# Design review: a minibinder against PurQ

The target was phosphoribosylformylglycinamidine synthase subunit PurQ from Methanothermobacter thermautotrophicus.

Target sequence: MRVGVIRFPGSNCDRDVHHVLELAGAEPEYVWWNQRNLDHLDAVVIPGGFSYGDYLRAGAIAAITPVMDAVRELVREEKPVLGICNGAQILAEVGLVPGVFTVNEHPKFNCQWTELRVKTTRTPFTGLFKKDEVIRMPVAHAEGRYYHDNISEVWENDQVVLQFHGENPNGSLDGITGVCDESGLVCAVMPHPERASEEILGSVDGFKFFRGILKFRG

Starting binder sequence: SRLRRYLVQRLRQGIARYHNESYAAWLEQSADAFKNGDRARLFATFREYLGLQDLTDAELEILARGLVKQ

All structures and outcomes here were computed, so each verdict rests on prediction rather than an assay.

## 1. A16->Q/Y18->A/N20->Y/L27->M

This design changed the binder's A16 in helix 1, Y18 in the following loop, and N20 and L27 in helix 2. Their original contacts were unknown because the starting binder, the first reference, could not be placed reliably on the target.

Our model suggested that these mutations had little effect on recognition, and they were dropped. Q16 hydrogen-bonded to target N34 and R36, Y20 lay against target P9 and W32, and M27 met target P9 and Y52. These contacts did not explain the lack of gain.

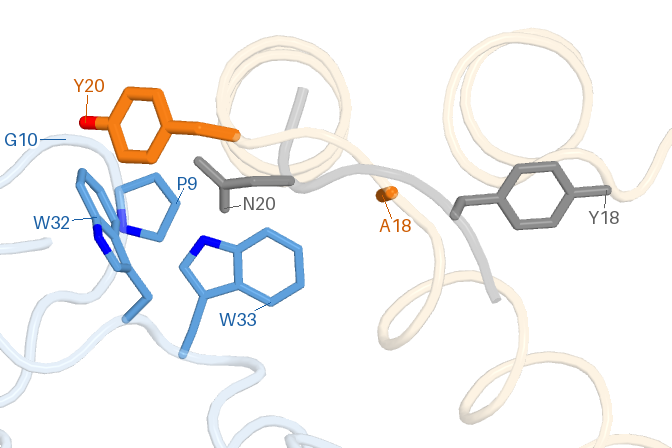
Binder mutations N20->Y/Y18->A are shown with old side chains in gray, new ones in orange, and target P9, G10, W32 and W33 in blue. The close-ups each come from a single predicted structure, whose polar contacts are dashed; the text goes by what most predictions agree on, which may be fewer bonds.

## 2. G66->V

Valine replaced the binder's G66 in helix 4, whose contacts were likewise unknown. Following this mutation, the complex was predicted to be about equally stable, and the reference stood. The binder still had no dependable placement.

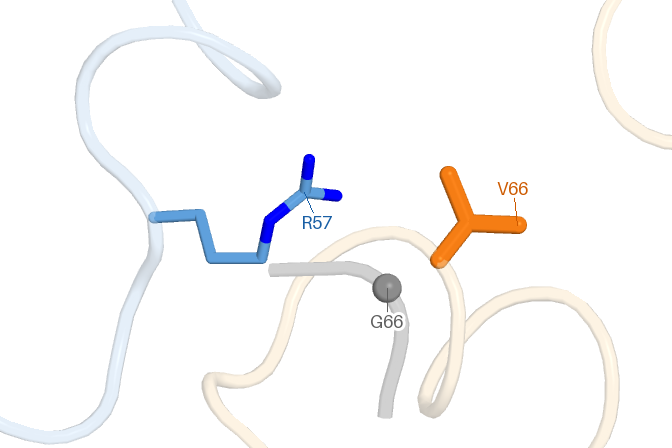
Binder mutation G66->V is shown with target R57.

## 3. Y18->Q/Y23->F

Two binder tyrosines without assignable contacts were replaced, Y18 in the loop and Y23 in helix 2. With these mutations made, recognition was expected to improve greatly, and this design became the reference.

Q18 rested on target W33, while F23 settled among target P9, W33, I61 and T65. Removing the hydroxyl at position 23 plausibly spared this largely nonpolar patch a buried polar group, although neither mutation was tested alone.

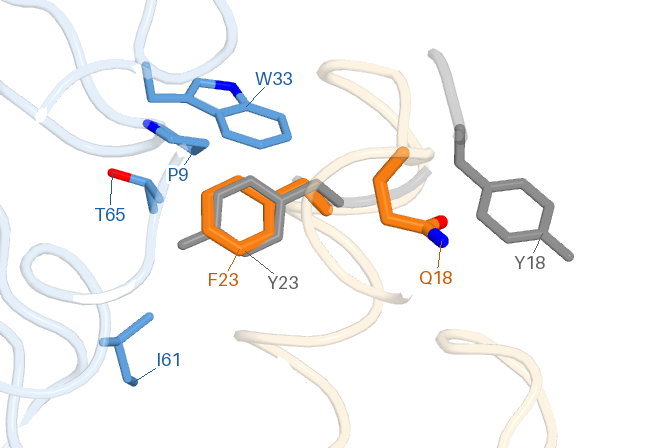
Binder mutations Y23->F/Y18->Q are shown with target P9, W33, I61 and T65.

## 4. F23->T/A31->M/V68->G/K69->W

In the reference, binder F23 occupied the patch around target W33, and A31 in helix 2 touched target L56. In the binder's tail, V68 grazed target Y55, L56 and R57. K69 lay along that same loop, hydrogen-bonded to the backbone of target G53 and Y55, and formed a salt bridge with target E143.

Our model suggested that the mutations severely hindered recognition, and none was kept. No reliable binding arrangement remained. Losing the aromatic ring, losing the charge or crowding target L56 could each have contributed.

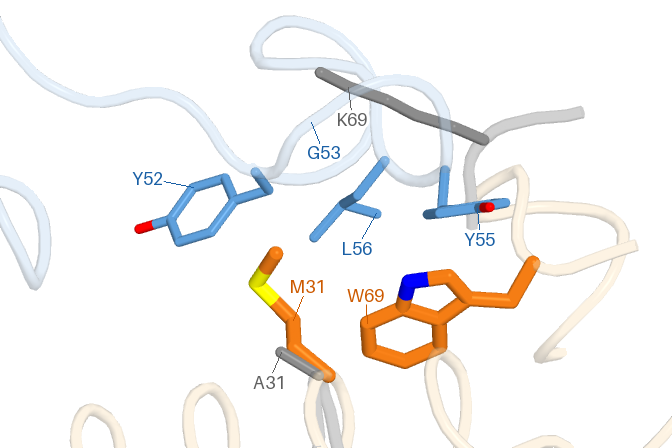
Binder mutations K69->W/A31->M are shown with target Y52, G53, Y55 and L56, with the old binder laid onto the new pose.

## 5. R12->I/L67->D

Binder R12 in helix 1 had leaned on target I64 and formed a salt bridge with target D69. L67 in helix 4 had contacted target A60 and I61 and shared a backbone hydrogen bond with target R57.

Following the mutations, the complex was predicted to be far less stable, so the reference was retained. The binder could no longer be placed with confidence. Likely causes were the lost charge pair, a carboxylate facing nonpolar residues, or both.

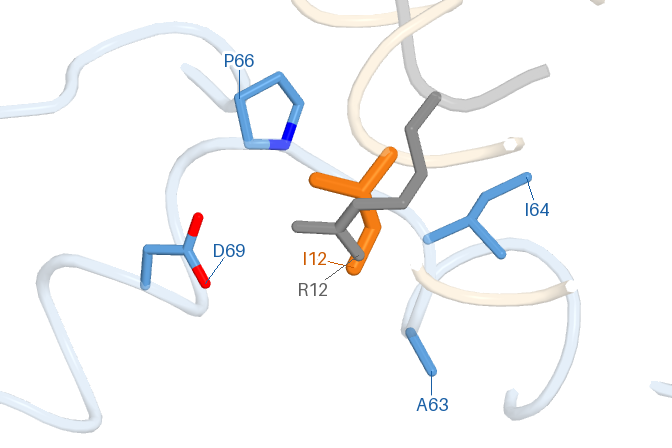
Binder mutation R12->I is shown with target A63, I64, P66 and D69.

## 6. N20->T/A24->E/F34->A/G66->V

In binder helix 2, N20 had touched target W32 and hydrogen-bonded to target W33, while A24 and F34 had met target P9 and Y55, respectively. The backbone of binder G66 had hydrogen-bonded to target R57.

With these mutations made, recognition was expected to improve slightly, and all were carried into the new reference. T20, E24 and A34 kept their predecessors' partners, while V66 lost the hydrogen bond and only brushed target R57 and A60. The contacts offered no clear reason for the gain.

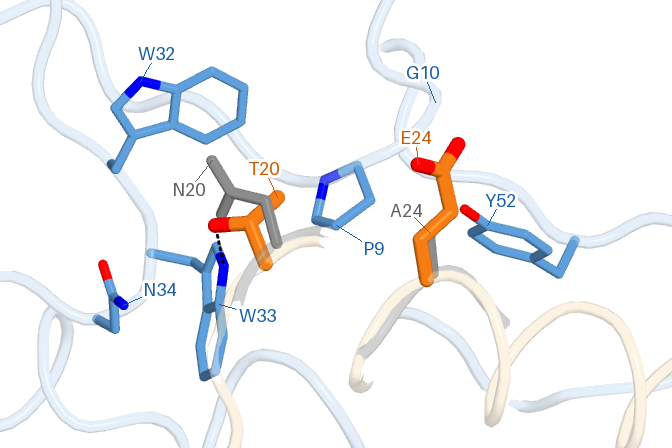
Binder mutations N20->T/A24->E are shown with target P9, W32, W33, N34 and Y52.

## 7. F23->L

Leucine replaced binder F23, which had contacted target P9, W33 and I61. Our model suggested that this mutation alone greatly hindered recognition, and F23 stayed.

L23 still reached target P9 and W33 but not I61, and binder L27 lost contact with target F50. Hydrophobicity alone was apparently insufficient, and the longer, flat phenyl ring was probably needed to span the patch.

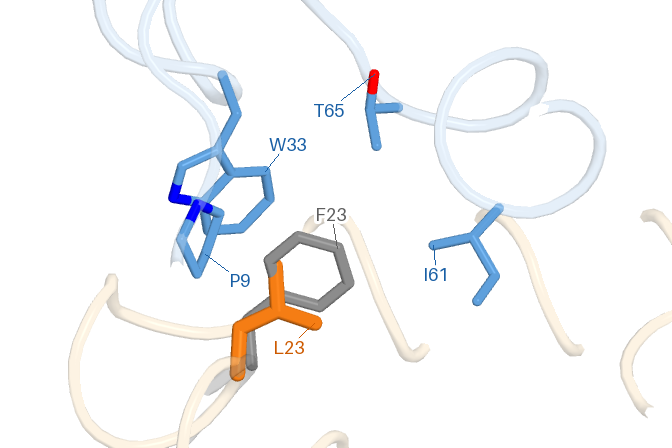
Binder mutation F23->L is shown with target P9, W33, I61 and T65.

## 8. A31->F/L67->F

Binder A31 had sat against target L56, while L67 had touched target I61 and bonded to the backbone of target R57. Following the mutations, the modelled complex was far less stable, and both were discarded.

No trustworthy placement emerged. A large ring may not have fitted where alanine already reached the target. That would agree with design 4, which also enlarged position 31, but neither design isolated the change.

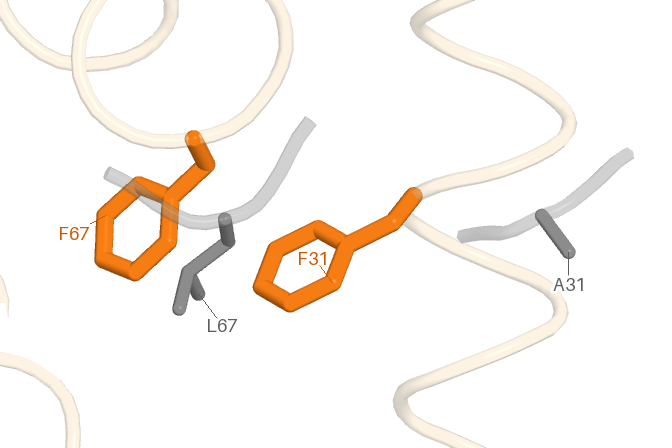
Binder mutations L67->F/A31->F are shown with the old binder laid onto the new pose and no target residue near enough to draw.

## 9. R12->I/A34->W

Binder R12 had paired with target D69 and touched target I64, and A34 had contacted target Y55. With these mutations made, recognition was expected to deteriorate sharply, leaving the reference unchanged.

I12 still met target I64 and W34 met target Y55, but the salt bridge was gone. Contacts also shifted elsewhere, with binder T20 leaving target W32 and binder L27 leaving target F50. The lost charge, shared with design 5, was a plausible cause, though tryptophan's bulk could not be excluded.

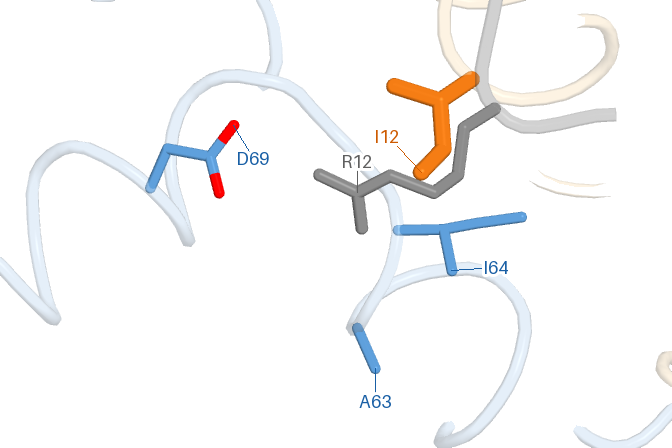
Binder mutation R12->I is shown with target A63, I64 and D69.

## 10. H19->L

Binder loop residue H19 had only skimmed target W33 and N34. Our model suggested that leucine left recognition essentially unaffected, and it was not adopted.

L19 made only glancing contact with target W33. The position appeared peripheral, and contacts gained and lost elsewhere may have balanced out.

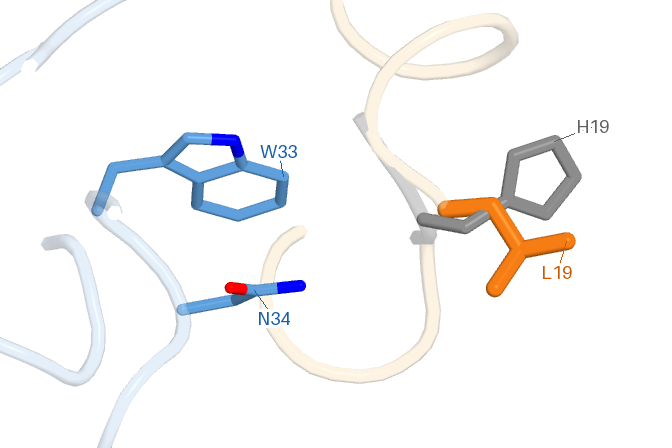
Binder mutation H19->L is shown with target W33 and N34.

## 11. T20->S/W26->Y

Binder T20 had rested on target W32 and hydrogen-bonded to target W33, while W26 in helix 2 had grazed target I61. Following the mutations, the complex was predicted to be less stable, and the reference held.

S20 preserved the hydrogen bond but lost target W32, and Y26 had no consistent partner. Threonine's methyl group and tryptophan's larger ring may both have supplied useful packing, but their effects were not separated.

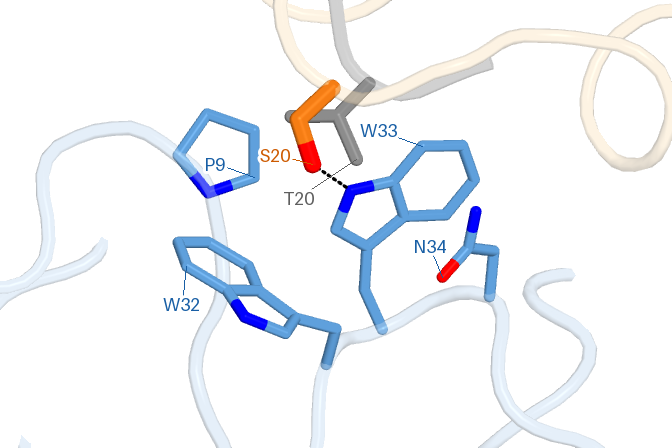
Binder mutation T20->S is shown with target P9, W32, W33 and N34.

## 12. R12->K/Q18->L/W26->F/L67->F

Binder R12 had engaged target I64 and D69, and Q18 had lain on target W33. Binder W26 and L67 had both met target I61, the former only faintly. With these mutations made, recognition was expected to deteriorate slightly, and none was carried forward.

K12 kept the salt bridge but sat near the like-charged target R72. L18 only brushed target W33 and N34, and F26 made no lasting contact. F67 retained the backbone bond to target R57 and contacted target I61 and I64. The mild loss suggested that lysine at 12 and phenylalanine at 67 were tolerable, making A31->F the likelier problem in design 8.

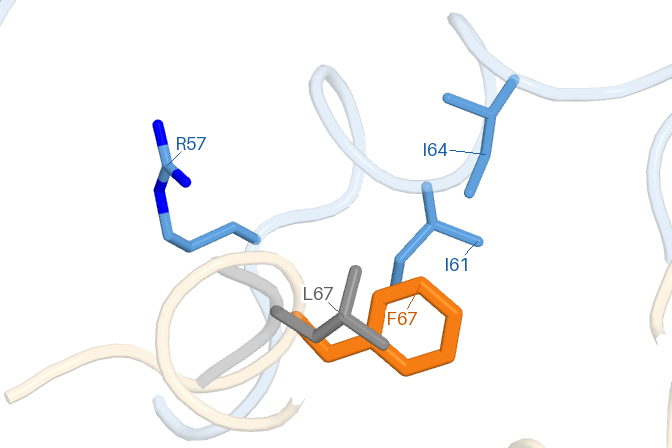
Binder mutation L67->F is shown with target R57, I61 and I64.

## 13. L11->A

Alanine replaced binder L11 in helix 1, which had pressed against target I64. Our model suggested that this mutation slightly enhanced recognition, and the design became the reference.

A11 scarcely reached target I64, but binder I15, W26 and L27 gained packing against target W33, I61 and L56, respectively. The smaller side chain may have let helices 1 and 2 settle more closely onto the target.

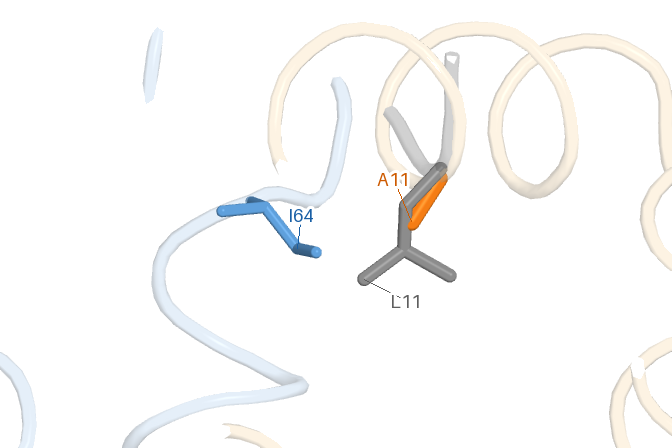
Binder mutation L11->A is shown with target I64.

## 14. F23->S/K69->Q

Binder F23 had spanned target P9, W33 and I61. K69 had run along target G53, Y55 and L56 and paired with target E143. Following the mutations, the computed complex was far less stable, and neither was kept.

S23 touched target P9 and hydrogen-bonded to target W33 but missed I61. Q69 kept the hydrogen bonds to the target backbone but lost the salt bridge. Design 7 made the missing ring a likely cause, so the contribution of the lost charge remained uncertain.

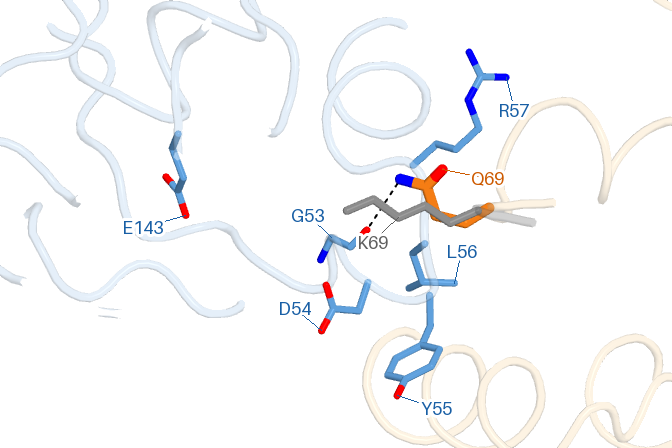
Binder mutation K69->Q is shown with target G53, D54, Y55, L56, R57 and E143.

## The final design and what PurQ wants

Design 13 was the best overall, with predicted binding far better than that of the starting binder. It carried L11->A/Y18->Q/N20->T/Y23->F/A24->E/F34->A/G66->V.

Final binder sequence: SRLRRYLVQRARQGIARQHTESFEAWLEQSADAAKNGDRARLFATFREYLGLQDLTDAELEILARVLVKQ

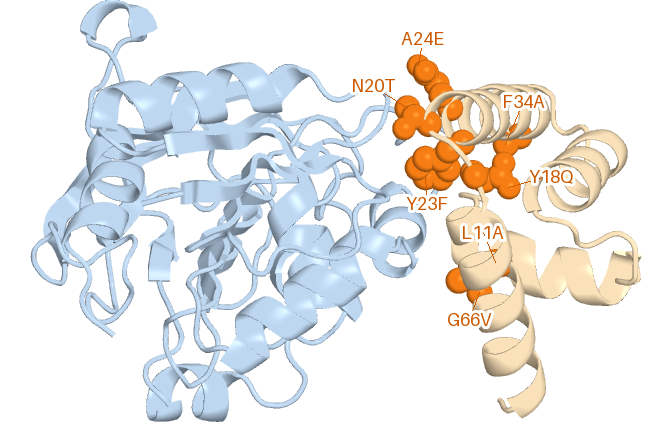
The whole final complex is shown with the target in pale blue, the binder in pale orange, and side chains that differ from the start as orange spheres.

The predictions favored a nonpolar center, most clearly a phenylalanine at binder position 23 bridging target P9, W33 and I61. Around it, binder I15, W26, L27 and a hydrophobic residue at 67 covered target I61, I64 and their neighbors. Threonine suited binder position 20, offering both packing on target W32 and a hydrogen bond to target W33. A small side chain was slightly preferred at binder position 11, and probably mattered at 31, opposite target L56.

The favored designs also kept positive charges at binder positions 12 and 69, facing target D69 and E143, and backbone hydrogen bonds from binder L67 and K69 to target R57 and Y55. The predictions argued most directly against giving up F23. On the weaker evidence of combined mutations, they also disfavored bulk at binder position 31, an acid at 67, smaller residues at 20 and 26, and loss of either salt bridge.